# Nanobody variants against a RidA family protein

The target was a RidA family protein from Pseudoalteromonas prydzensis.

Target sequence: MSGITSEETTFEKQIDDIYSTIKKILADYNVGTDAIVKEVIFTTDIEKLKAFIPTRKAHFSDKYPSSSWVEVKRLWSKSHLLEVEVVVVLP

Starting nanobody sequence (numbered sequentially): QVQLQESGGGLVQPGGSLRLSCAASGSISVFDAVGWYRQAPGKQRELVAAITSNDELNYADSVKGRFTISRDNAKNTVYLQMNSLKPEDTAVYYCTAATDDRQVVYWGQGTQVTVSS

All structures and binding outcomes were computational predictions, and none was measured.

Round 1. The binder bearing Thr52Glu + Ala98Tyr was predicted to bind far worse than the parent sequence, here the starting nanobody. In the parent, CDR2 residue Thr52 hydrogen-bonded to target Glu47, and CDR3 residue Ala98 lay against target Ile53 and Pro54. The variant could not be placed reliably, but repulsion from Glu47 and crowding by the tyrosine ring were both plausible causes.

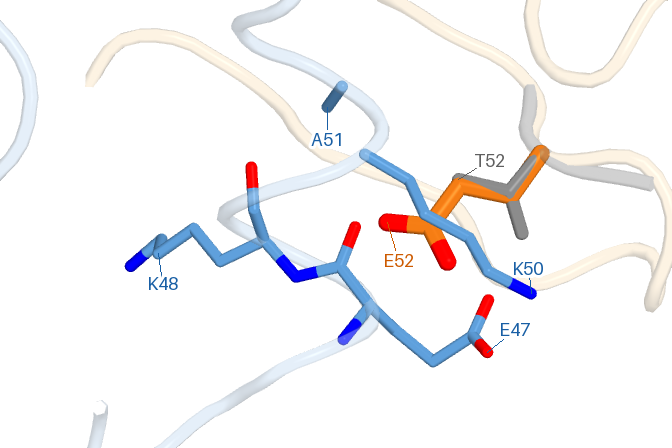
Thr52Glu overlaid on the parent pose near target Glu47, Lys50 and Ala51, with the old side chain gray, the new one orange and target residues blue. Throughout, dashed lines are the polar contacts of just the one model drawn; the description keeps to bonds found in a majority of the models.

Round 2. With Asn54His + Val105Trp, modelled binding dropped. In CDR2, His54 lost the hydrogen bond that asparagine had made to target Glu47. In CDR3, Trp105 kept valine's contact with target Pro54 but not with Lys57. Hydrogen bonds from the binder framework also shifted, suggesting a disturbance beyond the changed sites.

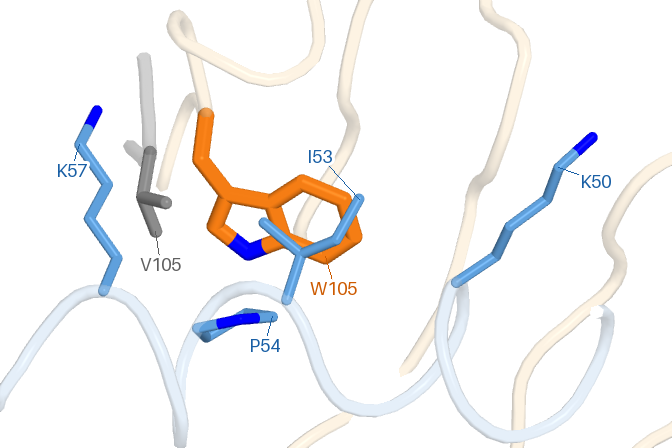
Val105Trp beside target Ile53, Pro54 and Lys57.

Round 3. The computed effect of Thr96Trp + Asp100Ile, both in CDR3, was neutral, and the parent was retained. Binder Thr96 had only grazed target Pro54, whereas tryptophan rested against both Ala51 and Pro54. Binder Ile100 stayed against target Trp69 but gave up aspartate's salt bridge to target Arg56. The added packing may have offset the lost charge pair.

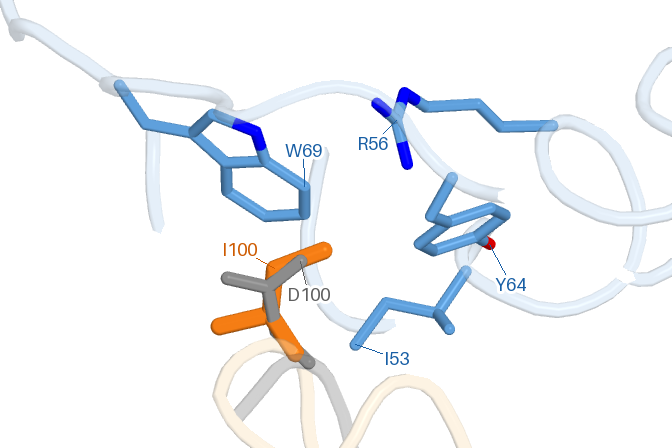
Asp100Ile beside target Arg56, Tyr64 and Trp69.

Round 4. When Thr52Phe + Val105Glu was introduced, the binder was expected to bind far worse, and no dependable model of the complex emerged. Binder Thr52 had fitted against target Glu47, Lys50 and Ala51, where a phenyl ring may have lacked room. Binder Val105 had covered target Pro54 and Lys57, a partly nonpolar surface that may have suited a carboxylate poorly.

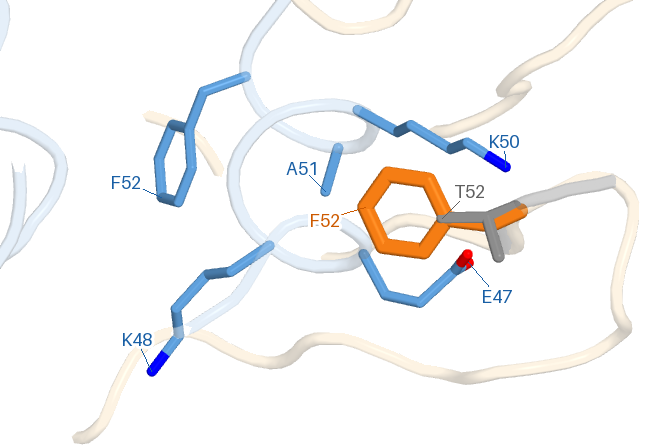
Thr52Phe overlaid on the parent pose near target Glu47, Lys50 and Ala51.

Round 5. The binder carrying Ala50Arg + Thr99Ser had far weaker predicted binding than the parent sequence, and its position on the target was uncertain. In CDR2, Ala50 had sat directly against target Ala51, while CDR3 residue Thr99 only brushed target Ile53. A close fit between alanines probably left little space for a long, charged side chain.

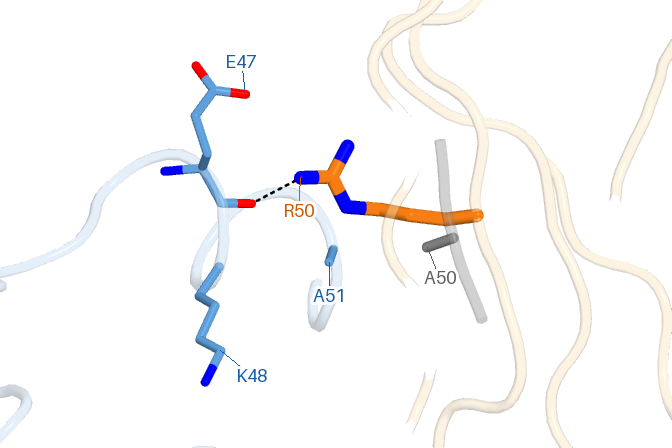
Ala50Arg beside target Glu47, Lys48 and Ala51.

Round 6. Asp100Glu + Gln103Asp was tried, and modelled binding rose. In CDR3, Glu100 preserved the salt bridge to target Arg56 and the packing against Trp69, although it approached the like-charged target Glu39. Binder Asp103 lay against target Tyr64, as glutamine had. These similar contacts did not explain the gain. Both changes were carried forward into the new parent sequence.

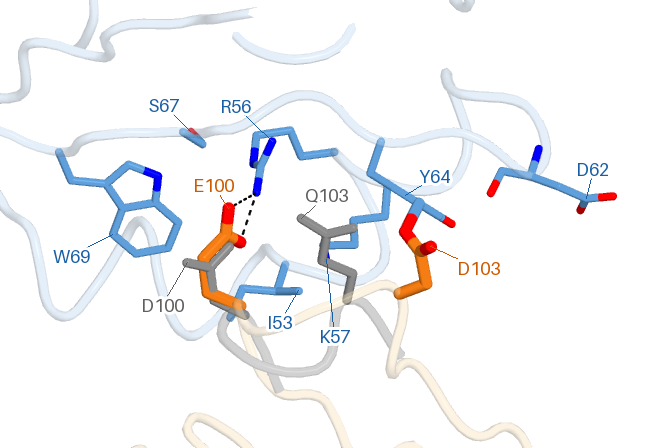
Asp100Glu + Gln103Asp beside target Arg56, Lys57, Tyr64 and Trp69.

Round 7. Against that parent, the computed effect of Thr52Pro + Glu100Trp was strongly negative. Binder Pro52 still touched target Glu47 but lost threonine's hydrogen bond to it and the contact with Lys50. Binder Trp100 lay against target Ser67 and Trp69 without the salt bridge to target Arg56. The loss of either polar interaction could have contributed.

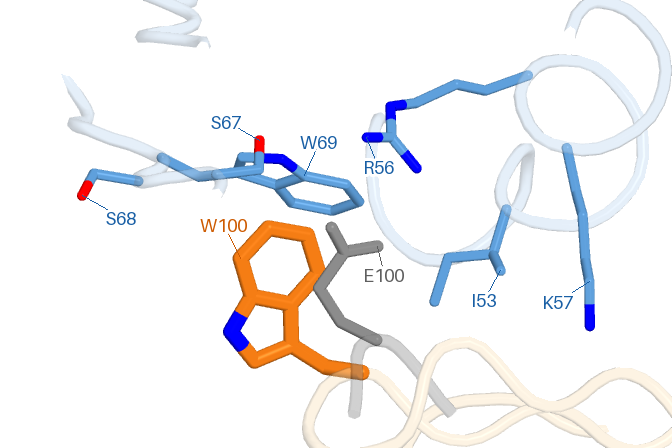
Glu100Trp beside target Arg56, Ser67 and Trp69.

Round 8. With Ala50Glu + Thr99Tyr in place, the binder was expected to bind far worse, and its contacts could not be assigned with confidence. Glutamate, like arginine earlier, put bulk and charge where binder Ala50 had met target Ala51, suggesting that neither charge suited this spot. A contribution from binder Tyr99, replacing a threonine at the fringe of target Ile53 and Lys57, could not be excluded.

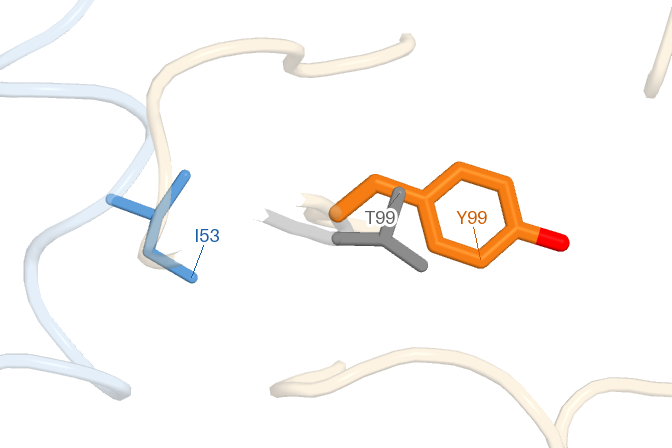
Thr99Tyr overlaid on the parent pose near target Ile53.

Round 9. The binder bearing Asp32Gln + Thr52Val was predicted to hold the target less well than the parent sequence. In CDR1, residue 32 exchanged packing against target Ile53 for a hydrogen bond to Lys50. Binder Val52 fitted against target Glu47, Lys50 and Ala51, but the hydrogen bonds to Glu47 from binder positions 52 and 54 disappeared. Because valine resembles threonine in shape, the missing hydroxyl was a plausible cause.

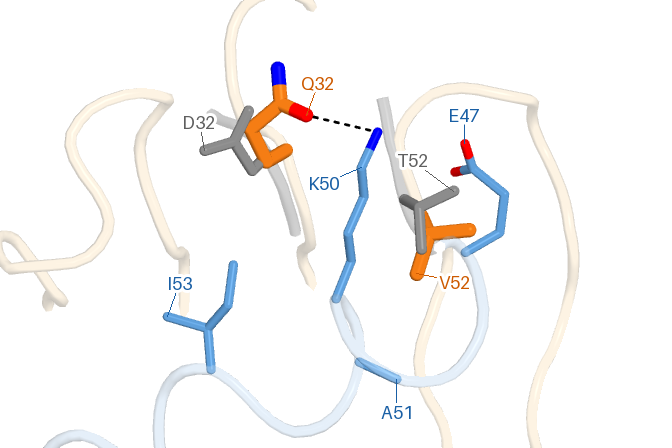
Asp32Gln + Thr52Val beside target Glu47, Lys50, Ala51 and Ile53.

Round 10. Thr52Glu + Asn58Arg was tried, and modelled binding fell sharply, leaving no trustworthy bound arrangement. At binder position 52, an acid again replaced a hydrogen-bond partner of target Glu47. In CDR2, Asn58 had rested against target Lys48 and Ala51, so arginine may also have met a like charge.

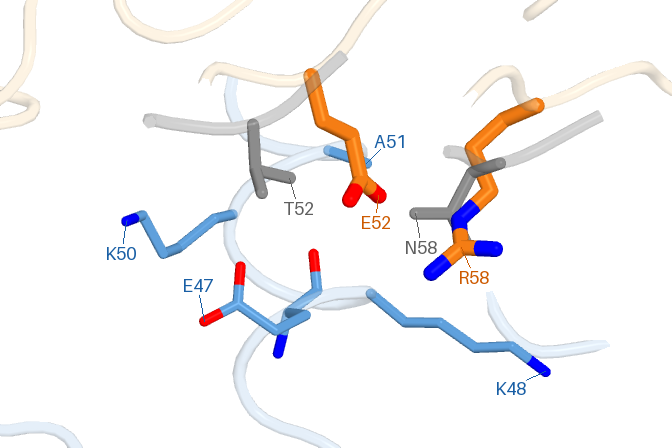
Thr52Glu + Asn58Arg beside target Glu47, Lys48, Lys50 and Ala51.

Round 11. For Thr52Gln + Glu56Lys, the computed outcome was strongly unfavorable. Binder Gln52 hydrogen-bonded to the backbone of target Glu47 but lost threonine's contact with Lys50. In CDR2, Lys56 made no lasting contact, whereas glutamate had leaned on target Glu47. A longer polar side chain at position 52 apparently did not reproduce the fit of threonine.

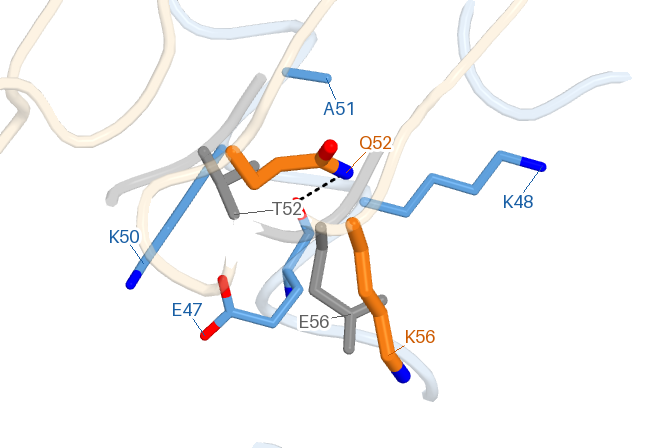
Thr52Gln + Glu56Lys beside target Glu47, Lys48 and Lys50.

Round 12. When Asn58Ser + Val105Ile was introduced, the binder was expected to bind about equally well, and the parent was kept. The shorter binder Ser58 only skimmed target Lys48 and Ala51, against which asparagine had packed. Binder Ile105 maintained valine's contacts with target Pro54 and Lys57, consistent with a site that accepted either branched aliphatic residue.

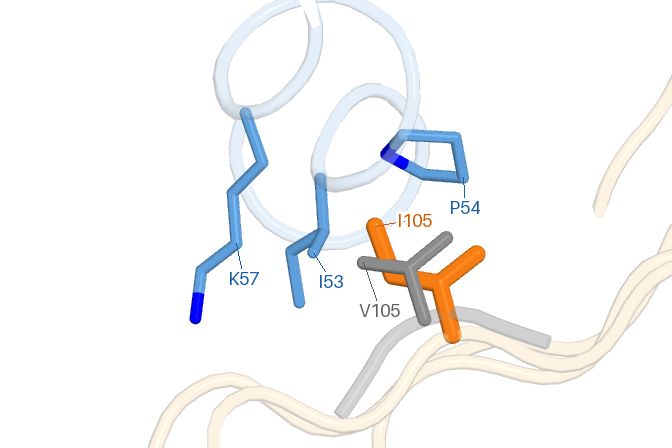
Val105Ile beside target Ile53, Pro54 and Lys57.

Round 13. The binder carrying Glu56Arg + Asn58Val was predicted to bind better than the parent sequence. Binder Arg56 kept the contact with target Glu47 and added a salt bridge to Asp45 in a target loop. Binder Val58 presented a nonpolar surface to target Lys48 and Ala51. The charge reversal probably suited this acidic patch, although lysine had formed no such bridge in round 11. Both changes were carried forward.

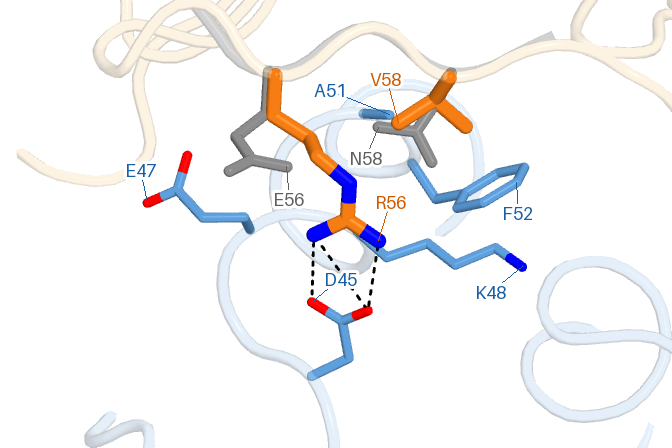
Glu56Arg + Asn58Val beside target Asp45, Glu47, Lys48 and Ala51.

Round 14. With Ala33Ile + Thr96Arg, modelled binding dropped steeply, and the binder had no well-defined placement. In the parent, CDR1 residue Ala33 lightly touched target Lys50 and Ala51, and binder Thr96 just reached target Pro54. Tryptophan had been tolerated at position 96 in round 3, so a buried charge there or crowding at position 33 seemed likelier than the size of arginine alone.

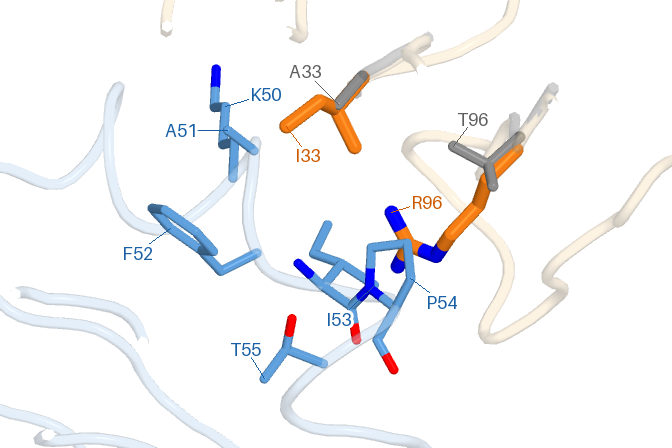
Ala33Ile + Thr96Arg overlaid on the parent pose near target Lys50, Ala51 and Pro54.

Round 15. The computed effect of Asp32Glu + Val58Leu was negative. Binder Glu32 turned a packing contact with target Lys50 into a salt bridge, and binder Leu58 met target Lys48 and Ala51 as valine had. However, Lys50 lost its contact with binder Thr52 and its hydrogen bond to binder Ser53. The new charge pair may have drawn the lysine away from CDR2.

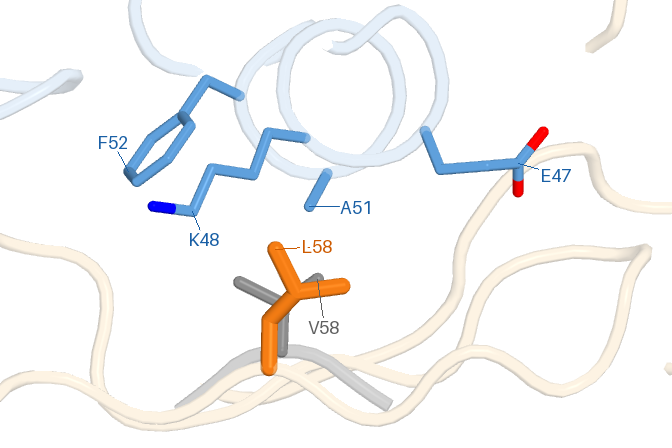
Val58Leu beside target Lys48, Ala51 and Phe52.

Round 16. With Ser53Asp + Thr99Asp in place, the binder was expected to bind better. In CDR2, Asp53 replaced serine's hydrogen bond to target Lys50 with a salt bridge, despite lying near target Glu47. Binder Asp99 made no persistent contact where threonine had been marginal, while binder Asp32 and Ala33 gained packing against target Ile53 and Lys50, respectively. Closer engagement of Lys50 was a plausible reason for the gain. Both changes entered the parent sequence.

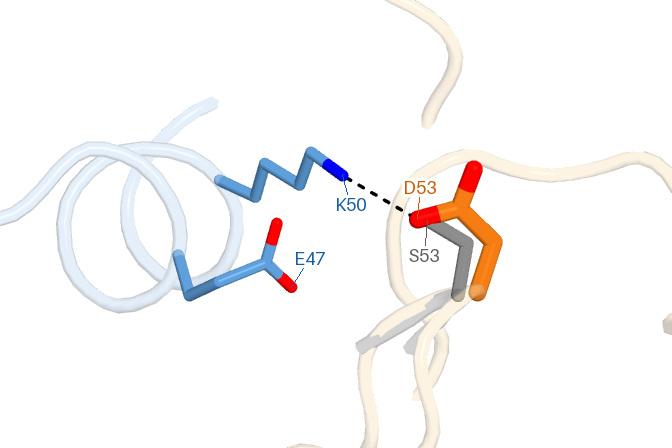
Ser53Asp beside target Glu47 and Lys50.

Round 17. The binder bearing Asp53Arg + Ala98Ile had far weaker predicted binding than the parent sequence. Binder Arg53 lost the salt bridge to target Lys50, which probably repelled it. Binder Ile98 still met target Ile53 and Pro54, but binder Asp32 and Ala33 lost their packing, suggesting that the extra bulk may have held CDR1 off the target helix.

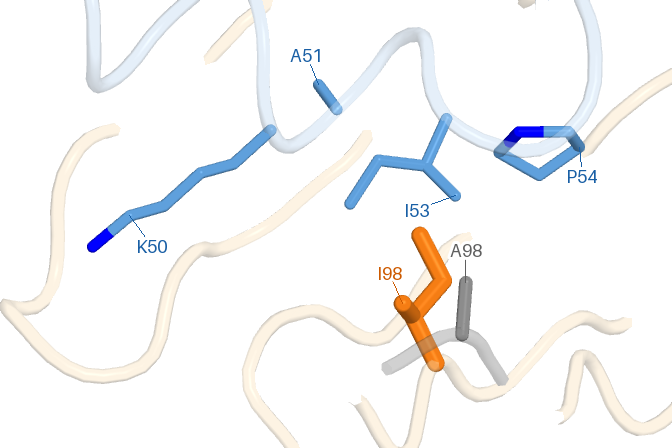
Ala98Ile beside target Lys50, Ile53 and Pro54.

Round 18. Arg56His + Ala98Trp was tried, and modelled binding fell substantially. Binder His56 remained against target Glu47 but lacked arginine's salt bridge to Asp45. Binder Trp98 touched target Ile53 and Trp69, leaving the Pro54 contact that alanine had made. Binder Asp32 again lost its packing, consistent with crowding by a larger residue at position 98.

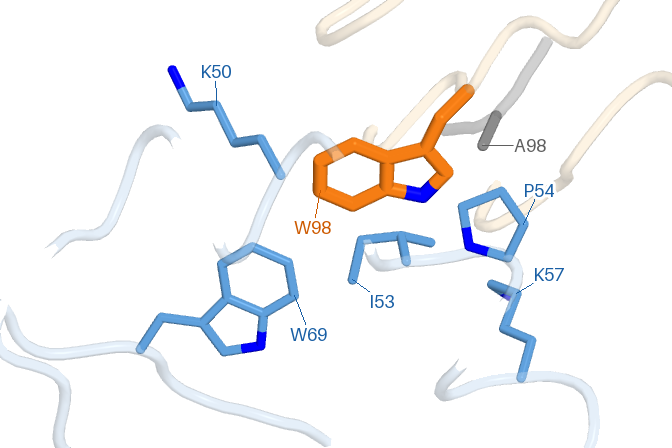
Ala98Trp beside target Ile53, Pro54 and Trp69.

Round 19. The computed outcome of Ala98Lys + Glu100Ile was strongly negative. Binder Lys98 retained contact with target Ile53 but not Pro54, and binder Asp32 disengaged once more. Binder Glu100 had formed salt bridges with target Arg56 and Lys57, hydrogen-bonded to Ser67 and lain against Trp69, and isoleucine kept none of these. A new backbone hydrogen bond from binder Asp103 to target Lys57 apparently did not compensate.

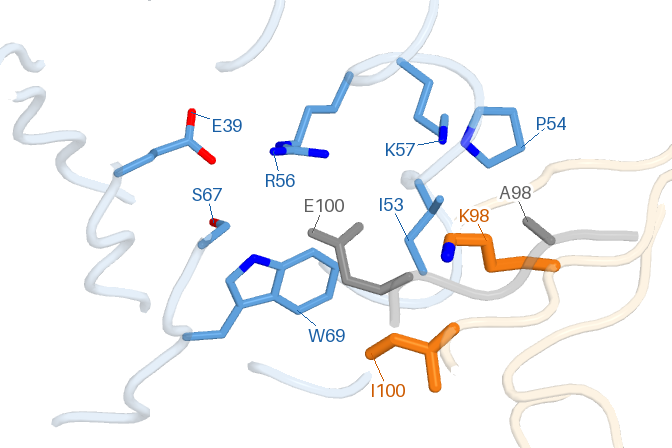
Ala98Lys + Glu100Ile beside target Ile53, Arg56, Lys57, Ser67 and Trp69.

The best design overall came from round 16 and carried Ser53Asp + Glu56Arg + Asn58Val + Thr99Asp + Asp100Glu + Gln103Asp. It was predicted to bind far better than the starting nanobody, and its interface was modelled with confidence.

Final sequence: QVQLQESGGGLVQPGGSLRLSCAASGSISVFDAVGWYRQAPGKQRELVAAITDNDRLVYADSVKGRFTISRDNAKNTVYLQMNSLKPEDTAVYYCTAADEDRDVVYWGQGTQVTVSS

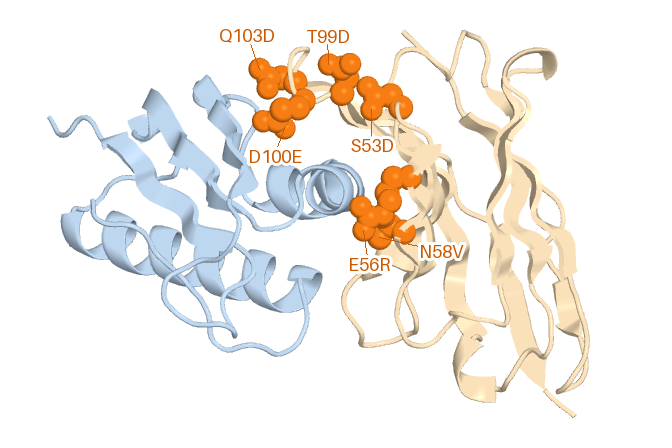
The final complex, with the target pale blue, the binder pale orange and side chains that differ from the start shown as orange spheres.

Because changes came in pairs, the preferences at single positions were inferred. The predictions favored compact binder residues against the helical stretch from target Glu47 to Lys57: alanine at 50 against target Ala51, alanine at 98 against target Ile53 and Pro54, and threonine at 52, which joined binder Asn54 in hydrogen-bonding to target Glu47. Valine suited binder position 58, and valine or isoleucine suited 105. Framework residues Tyr37, Leu47 and Trp107 also packed against this stretch but were never varied.

Around that core, the predictions favored complementary charges. Binder Arg56 paired with target Asp45, binder Asp53 with target Lys50, binder Glu100 with target Arg56 and Lys57, and binder Asp103 with target Lys57. They disfavored variants with bulky or charged residues at binder positions 50 and 98, any tested replacement of Thr52, a longer side chain at 32, tryptophan or glutamate at 105, or Ala33Ile + Thr96Arg. Added salt bridges appeared to help predicted binding when the close fit around them was preserved.